The target is the XRE family transcriptional regulator from the Terrabacteria group.

Target sequence: MKSYNEIIRELREDNDKTQKEIADYLGTTQQVYSRYEKGENEMPIRHIISLCKYYNVSSDYILGLTSKL

Starting antibody Fv, with its heavy chain (HC) and light chain (LC) each numbered sequentially from 1: VH: QVQLVESGGGVVQPGRSLRLSCAASGFDFSVAKAHWVRQAPGKGLEWVAVIRIVNDDPSYIESVKGRFTISRDNSKNTLYLQMNSLRVEDTAVYYCALPRSLFSPRSQNWGQGTLVTVSS VL: DVVMTQSPLSLAVTLGQPASISCRSTQSLELDDGTIRLNWFQQRPGQSPRRLIYKVSERDSGVPDRFSGSESGTDFTLKISRVEAEDVGLYYCMQTIKTPYTFGQGTKVEIK

Predicted complex (target, then binder):
């Protein structure tokens, strides 16, 4: 089962985005966002919600509760 | 398993238009980027266009900008390439292609291609 | 644009022997996450292309471990440790660091 940090990394890669571009969307820094993708820091729920909107995917998908996009 | 089927190719004169379609099953175009890649007879691969999920943001090779439009229809799960003002150098087999993620079994998400021949 | 240059363009290999294909980029392919955006594709005769390797060295599912990729700066290498009959075809490198995405010219691999 994939963790959400692996899933958000794959979504970013599949959309040709830099970590900085996602960080800018979330209102944070590239360094902070990088730690979310590495699993070093837990992402706040507000950012998970923002990424669901950004990628147009369900929270179940990002949280690894379904494999359906 | 993901399957992609291209259609809409044919023989046309320069200056005319064609619309290519790529129908998907086992995959949802609404949630991943998609590409058109072409291969002229006896030549190598050339990337043509991508459409991304964020704001349907497209990018194209320079030679087709202003003439080709990549789009998708989520209700039909279909990717399109509208090709206007066709030129002889656009002659190629056109493939639709998807990036592969860890959520898909086995990668190989290219269609079989559809031939576009532009001849005077 | 980022130009990808492959060598050799044609390669005849004895069955069971190694093969090596090089690809050079005119620009760095490194993204801010530390990954390098270079892919390798195979196109067998009469078939659609398929991706073999992404991020320089990561094999796609179902790709045999005789295929490996490596890099040194902007020089990239695809190796086939022991060529099999099914490995005949065209091989392309592709960069995905910036649009327009670009392929190398292709390398034709044949069994001699």
């Amino acid at each position: 089962m994939k963790s959400y940090n692996e899933i958000i990394r794959e979504l970013r890669e599949d959309n040709d985005k830099t970590q900085k571009e996602i960080a800018d969307y979330l209102g944070t820094t590239q360094q902070v966002y990088s730690r979310y993708e590495k699993g070093e820091n837990e992402m706040p729920i507000r950012h998970i919600i923002s990424l669901c909107k950004y990628y147009n995917v369900s929270s179940d998908y990002i949280l690894g509760l379904t494999s359906k996009l | 398993q993901v399957q992609l089927v291209e259609s809409g190719g044919g023989v046309v004169q320069p200056g005319r238009s064609l619309r290519l379609s790529c129908a998907a099953s086992g995959f949802d175009f609404s949630v991943a980027k998609a590409h058109w890649v072409r291969q002229a007879p006896g030549k190598g691969l050339e990337w043509v266009a991508v459409i991304r999920i964020v704001n349907d943001d497209p990018s194209y090779i320079e030679s087709v900008k202003g003439r080709f439009t990549i789009s998708r229809d989520n209700s039909k799960n279909t990717l399109y390439l509208q090709m206007n003002s066709l030129r002889v150098e656009d002659t190629a087999v056109y493939y639709c292609a998807l990036p592969r993620s860890l959520f898909s079994p086995r990668s190989q998400n290219w269609g079989q291609g559809t031939l576009v021949t532009v001849s005077s | 644009d980022v130009v990808m240059t492959q060598s050799p363009l044609s390669l005849a290999v004895t069955l069971g022997q190694p093969a090596s294909i090089s690809c050079r980029s005119t620009q760095s392919l490194e993204l801010d996450d530390g990954t390098i955006r270079l892919n390798w594709f195979q196109q067998r005769p009469g078939q659609s292309p398929r991706r073999l390797i992404y991020k320089v060295s990561e094999r796609d599912s179902g790709v045999p471990d005789r295929f490996s990729g490596s890099e040194s700066g902007t020089d990239f290498t695809l190796k086939i440790s022991r060529v099999e009959a099914e490995d005949v075809g065209l091989y392309y490198c592709m960069q995905t660091i910036k649009t327009p995405y670009t392929f190398g010219q292709g390398t034709k691999v044949e069994i001699k």

Every structure and every outcome below was computed by a structure prediction model, and none has been tested by experiment.

## Variant 1: three mutations in the LC loops

This variant combined LC Asp32Gly + Arg37Lys + Tyr101Arg. It was expected to bind about as strongly as the parent sequence, which was kept. In the parent, the Asp32 side chain in CDR-L1 hydrogen-bonded to the backbone of target Gln19 and Lys20. Gly32 had only a backbone-to-backbone bond with target Tyr54. Lys37 moved from target Glu13 to Asn15, while Arg101 in CDR-L3 replaced a hydrogen bond to target Asp16 with a salt bridge. The binder settled in a different pose, so these contacts cannot be compared one for one. New charge pairing may have offset what Asp32 gave up.

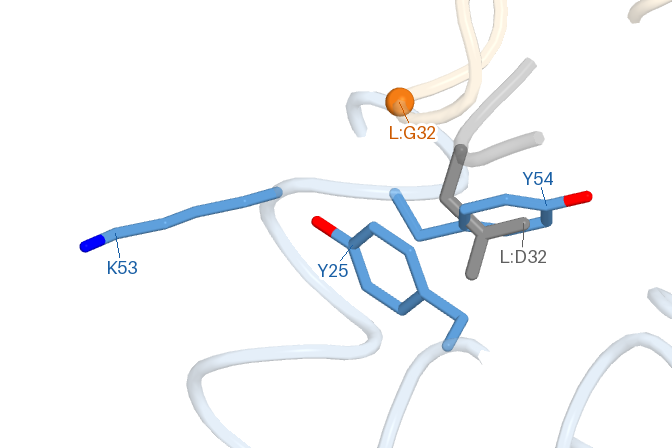
LC Asp32Gly, with the old side chain in gray, the new residue in orange and target Tyr25, Lys53 and Tyr54 in blue; the old binder is laid onto the new pose. In every panel, a dashed line is a polar contact in that particular model; the text goes by what most predictions agree on, which may be fewer bonds.

## Variant 2: one HC and two LC mutations

HC Ile53His was joined by LC Asp33Leu + Thr35Phe. The variant was expected to be a much weaker binder, and the parent sequence stayed. HC Ile53, in CDR-H2, had packed against target Asn15 and Tyr55, and LC Asp33 had formed a salt bridge with target Arg12. Thr35 had made no lasting contact. The model could not place the variant reliably, so its new contacts are unknown. One likely factor is that Leu33 cannot pair with a positively charged arginine, though the three mutations were never separated.

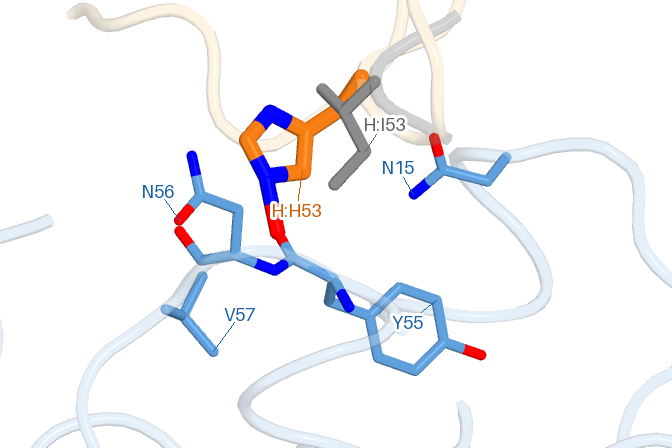
HC Ile53His near target Asn15, Tyr55, Asn56 and Val57.

## Variant 3: two HC mutations

The next variant carried HC Val31Met + Ser101His. It was expected to be neither stronger nor weaker to any clear degree, so the parent sequence was retained. Val31, in CDR-H1, lay against target Leu69, and Met31 did the same, plausibly because both side chains are hydrophobic. In CDR-H3, Ser101 had only grazed target Asp14, and His101 only grazed target Lys2. Nearby, HC Ile53 lost its packing on target Asn15 and Tyr55, while HC Val54 gained contact with Asn15.

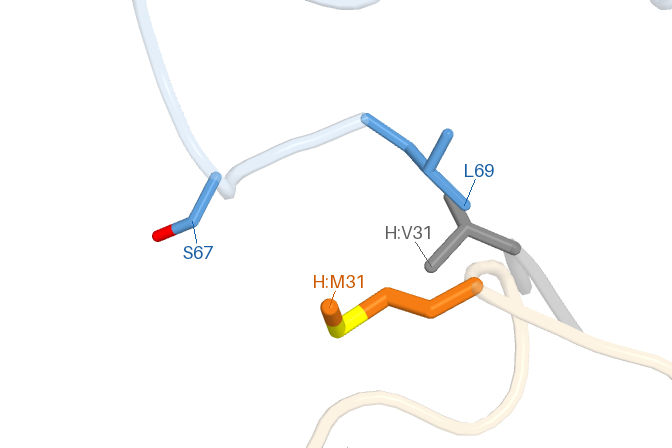
HC Val31Met near target Ser67 and Leu69, with the old binder laid onto the new pose.

## Variant 4: two HC mutations and one LC mutation

Here HC Ser30Leu + Arg52Lys was combined with LC Asp33Glu. The result was expected to be a weaker binder than the parent sequence, which remained in place. Two of the changes looked favorable locally: Leu30 reached target Leu69, and Lys52 kept the salt bridge to target Asp16 while also touching Asn15. LC Glu33, however, lost the contacts Asp33 had made with target Arg12 and Gln19, and LC Arg37 lost its salt bridge with target Glu13. Glutamate keeps the negative charge but is longer, so size may matter at position 33 as well as charge.

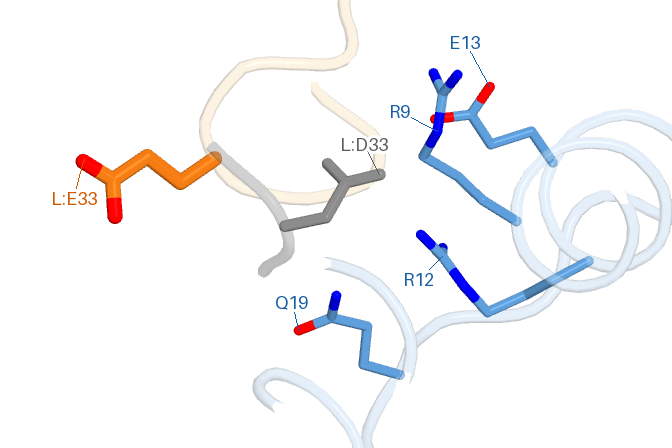
LC Asp33Glu near target Arg9, Arg12, Glu13 and Gln19.

## Variant 5: one HC and two LC mutations

HC Arg52Gln was tried with LC Asp32Glu + Asp33Gly. This variant was expected to be a much weaker binder, and the parent sequence was not replaced. The parent had relied on a salt bridge from HC Arg52 to target Asp16, another from LC Asp33 to target Arg12, and the hydrogen bonds of LC Asp32. No trustworthy position was predicted for the variant. Neither Gln52 nor Gly33 carries a charge, so both salt bridges would be lost, a probable but unisolated cause.

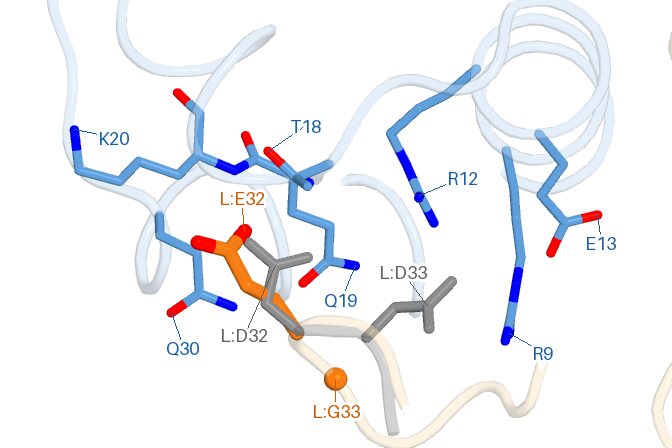
LC Asp32Glu and Asp33Gly laid onto the earlier design's pose, near target Arg9, Arg12, Glu13, Thr18, Gln19, Lys20 and Gln30.

## Variant 6: two HC mutations and one LC mutation

The mutations were HC Lys33His + Phe103Trp and LC Asp32Gln. Together they were expected to give a much weaker binder, leaving the parent sequence unchanged. HC Lys33, in CDR-H1, had packed against target Asp14 and Asp16 and formed a salt bridge with Asp16. HC Phe103, in CDR-H3, had rested on target Tyr61 and Ser67. The variant's pose was too uncertain to show what replaced these contacts. Histidine is often uncharged, so it may suit this acidic patch less well than lysine.

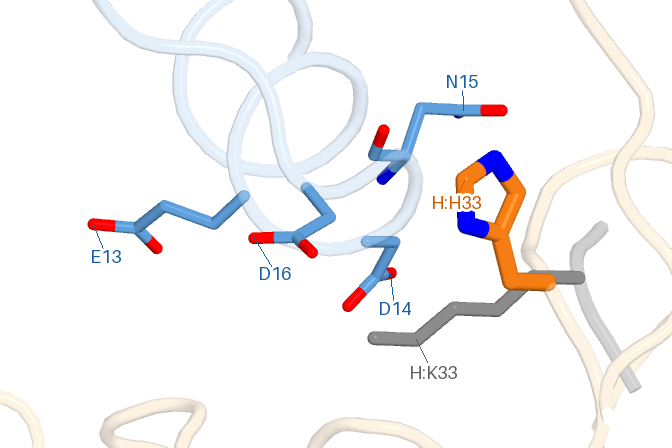
HC Lys33His near target Glu13, Asp14, Asn15 and Asp16.

## Variant 7: two CDR-H3 mutations and one in CDR-L1

HC Leu102Ala + Phe103Trp was paired with LC Asp33Arg. The variant was expected to be a weaker binder, so the parent sequence carried on. This happened even though Trp103 gained contacts, hydrogen-bonding to target Tyr61 and also packing against Gly64, Thr66 and Ser67. Ala102 gave up Leu102's contact with target Glu10 but touched Tyr61, and its backbone bonded to Lys2. LC Arg33 had no lasting contact. Its positive charge probably suited target Arg12 poorly, and a larger CDR-H3 contact did not make up the difference.

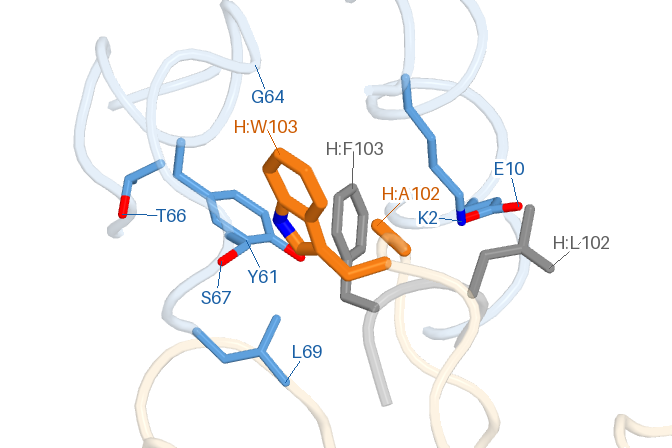
HC Leu102Ala and Phe103Trp near target Lys2, Glu10, Tyr61, Gly64, Thr66, Ser67 and Leu69.

## Variant 8: one mutation in each chain

This pair was HC Phe103Tyr + LC Asp32Ile. It was expected to be a much weaker binder, and the parent sequence was kept. Tyr103 retains an aromatic ring but adds a polar hydroxyl where Phe103 had met target Tyr61 and Ser67. Ile32 cannot form the side-chain hydrogen bonds that Asp32 made to the backbone of target Gln19 and Lys20, which may explain part of the loss. The predicted pose was unreliable, and the two effects could not be separated.

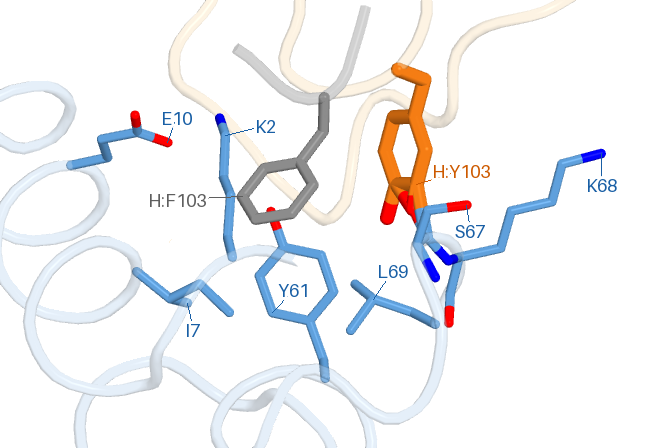
HC Phe103Tyr near target Lys2, Ile7, Glu10, Tyr61, Ser67, Lys68 and Leu69.

## Variant 9: two LC mutations

LC Asp32Tyr + Tyr101Arg came next. It was expected to be a much weaker binder, so the parent sequence stood. Again the model offered no dependable pose. Tyr101Arg had also been present in the first variant, which held level with the parent, so Asp32Tyr is the likelier problem, though not a proven one. Tyrosine is much bulkier than aspartate and may not fit beside target Thr18 and Gln19.

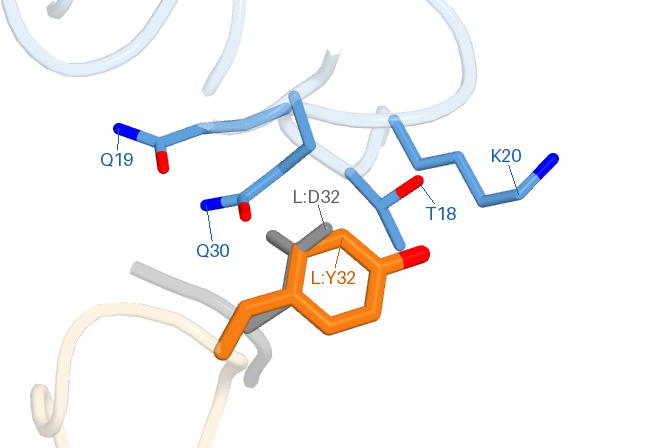
LC Asp32Tyr laid onto the earlier design's pose, near target Thr18, Gln19, Lys20 and Gln30.

## Variant 10: two HC mutations and one LC mutation

HC Val31Ile + Leu102Gly was combined with LC Asp33Glu. The variant was expected to be a weaker binder and did not displace the parent sequence. Ile31 kept target Leu69 and added Tyr61. Gly102, lacking a side chain, lost the packing on target Glu10, although its backbone bonded to Lys2. LC Glu33 again lost contact with target Arg12, while neighboring LC Asp32 formed a salt bridge with that arginine. The lost contacts at positions 102 and 33 may have outweighed the gains.

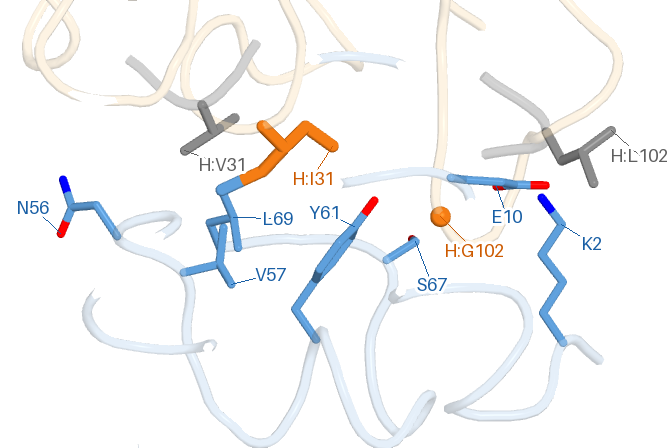
HC Val31Ile and Leu102Gly near target Lys2, Glu10, Asn56, Val57, Tyr61, Ser67 and Leu69.

## Variant 11: two HC mutations

HC Ile53Thr + Arg100Gly was expected to be a stronger binder, and it became the new parent sequence. Ile53 had packed on target Asn15 and Tyr55. Thr53 kept the backbone hydrogen bond to Asn15 and added another hydrogen bond to it, a reasonable match between polar side chains. Arg100, in CDR-H3, had only brushed target Asp14, and Gly100 made no lasting contact. The pose shifted: HC Lys33 bonded to the backbone of target Glu13, and HC Arg106 packed against Glu10. The contributions of the two mutations remain unresolved.

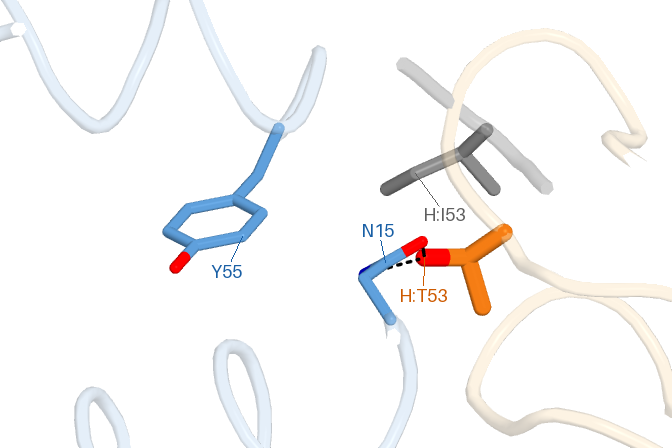
HC Ile53Thr near target Asn15 and Tyr55.

## Variant 12: three HC mutations

Built on the new parent, this variant carried HC Thr53Gly + Phe103Leu + Arg106Leu. It was expected to be a weaker binder, and the parent sequence was retained. Gly53 kept only a marginal contact with target Asn15. Arg106, in CDR-H3, had formed salt bridges with target Glu10 and Asp14, whereas Leu106 made no lasting contact. Phe103 was not engaged in this parent, and Leu103 only grazed Asp14. Losing a positive charge opposite two acidic residues is a plausible reason for the decline.

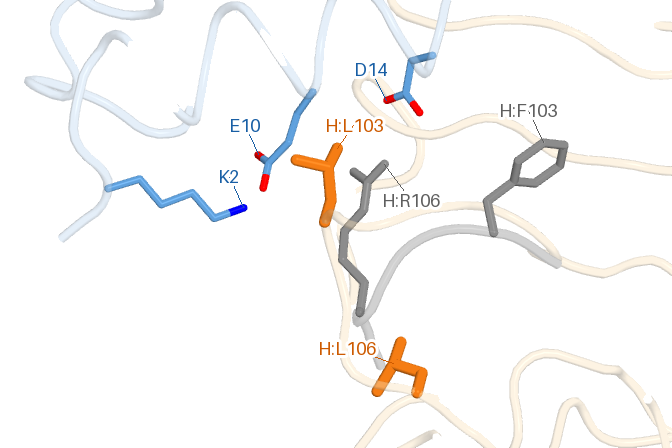
HC Arg106Leu and Phe103Leu near target Lys2, Glu10 and Asp14, with the old binder laid onto the new pose.

## Variant 13: three more HC mutations

HC Asn55Ile + Pro99Asn + Leu102Ile was expected to be a stronger binder and became the parent sequence. Asn55, in CDR-H2, had been idle. Ile55 packed against target Asn15, Lys17, Tyr54 and Tyr55, and its backbone bonded to Asn15. Ile102 touched target Glu10 and Leu11, with a backbone bond to Lys2, where Leu102 had made no lasting contact in this parent. Asn99 made none either. HC Phe103 also reached target Ile7. The added hydrophobic contact probably helped, but no single mutation can claim the gain.

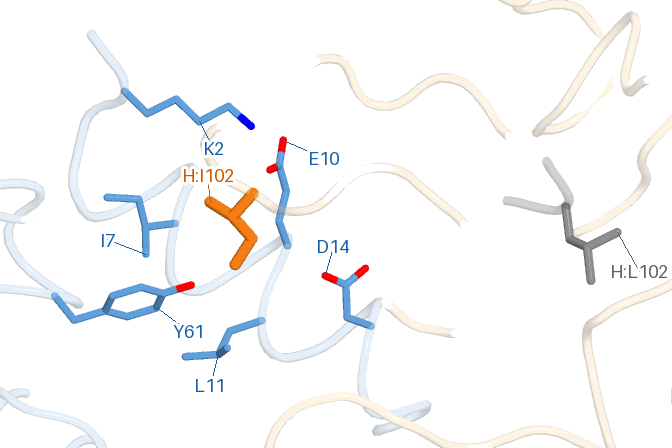
HC Leu102Ile near target Lys2, Ile7, Glu10, Leu11, Asp14 and Tyr61, with the old binder laid onto the new pose.

## Variant 14: two HC mutations and one LC mutation

HC Ile55Leu + Ile102Lys was tried with LC Asp33Ala. The variant was expected to be a much weaker binder, so the parent sequence held. Leu55 merely grazed target Asn56, losing everything Ile55 had touched. Lys102 kept only slight contact with target Lys2, and LC Ala33 lost the salt bridge to Arg12. HC Phe103 also came away from target Ile7. Leucine is as greasy as isoleucine, so side-chain shape may matter at position 55, but three losses arrived together.

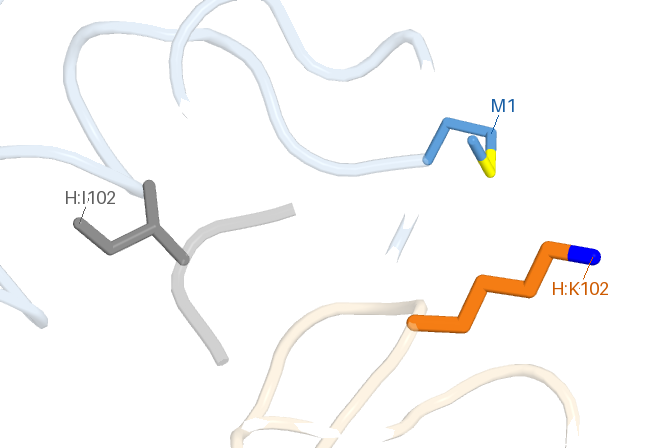
HC Ile102Lys near target Met1, with the old binder laid onto the new pose.

## Variant 15: one HC and two LC mutations

The mutations were HC Phe103Val and LC Lys55Trp + Tyr101Lys. The variant was expected to be a weaker binder, and the parent sequence was unchanged. Val103 left target Ile7, Tyr61 and Ser67, perhaps because it is smaller and lacks an aromatic ring. LC Trp55, in CDR-L2, still packed on target Glu13 but could not keep Lys55's salt bridge. LC Lys101 gained a salt bridge with target Asp16, and this did not rescue the variant.

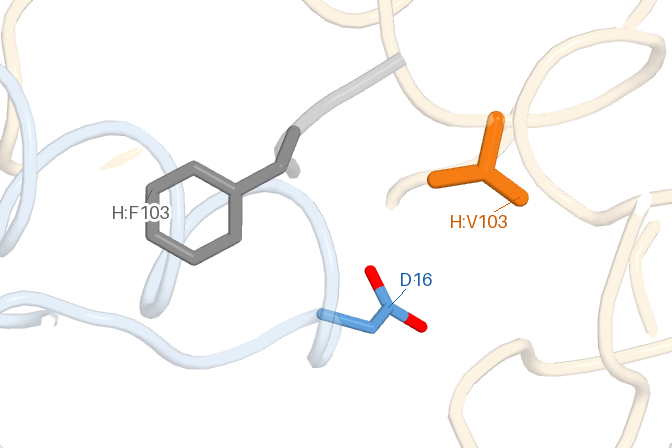
HC Phe103Val near target Asp16, with the old binder laid onto the new pose.

The best design overall was the product of variants 11 and 13, expected to be a much stronger binder than the starting antibody: VH: QVQLVESGGGVVQPGRSLRLSCAASGFDFSVAKAHWVRQAPGKGLEWVAVIRTVIDDPSYIESVKGRFTISRDNSKNTLYLQMNSLRVEDTAVYYCALNGSIFSPRSQNWGQGTLVTVSS VL: DVVMTQSPLSLAVTLGQPASISCRSTQSLELDDGTIRLNWFQQRPGQSPRRLIYKVSERDSGVPDRFSGSESGTDFTLKISRVEAEDVGLYYCMQTIKTPYTFGQGTKVEIK

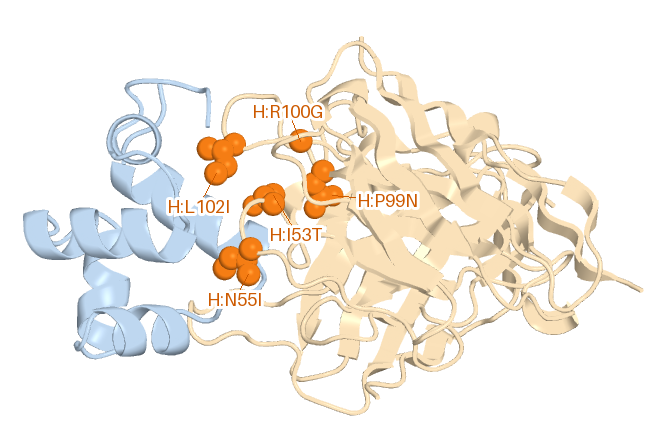
The whole final complex, with the target in pale blue, the binder in pale orange and the side chains that differ from the start as orange spheres.

## What this target wants from a binder

The predictions favor positive HC side chains facing the target's acidic residues: Lys33 and Arg52 near Asp14 and Asp16, and Arg106 near Glu10 and Asp14. Variants that neutralized any of these were predicted weaker, always alongside other mutations. Lys52 kept its salt bridge, so arginine may not be essential there.

In CDR-H2, they favor a small polar Thr53 at target Asn15 and a hydrophobic Ile55 against Asn15, Lys17, Tyr54 and Tyr55. Leu55 was not an adequate substitute in the one combination tried. In CDR-H3, they favor Ile102 over alanine, glycine or lysine, and Phe103 over every replacement tested. HC position 31 seems to need a hydrophobic residue against target Leu69, with valine and methionine looking similar.

On the light chain, Asp33 opposite target Arg12 is the clearest residue to keep: leucine, glutamate, glycine, arginine and alanine all appeared in weaker variants. Asp32 also looks valuable, since larger replacements accompanied large losses, but glycine held level in a different pose. Lys55 is best left to pair with target Glu13. Adding a positive charge at position 101 brought no predicted gain, despite its salt bridge to Asp16.

The main things to avoid are removing a charge that already has a partner, placing positive charge beside target Arg12, and assuming that more contacts at one position will repay losses elsewhere. Because every variant combined mutations, these lessons are best treated as hypotheses to be tested one residue at a time.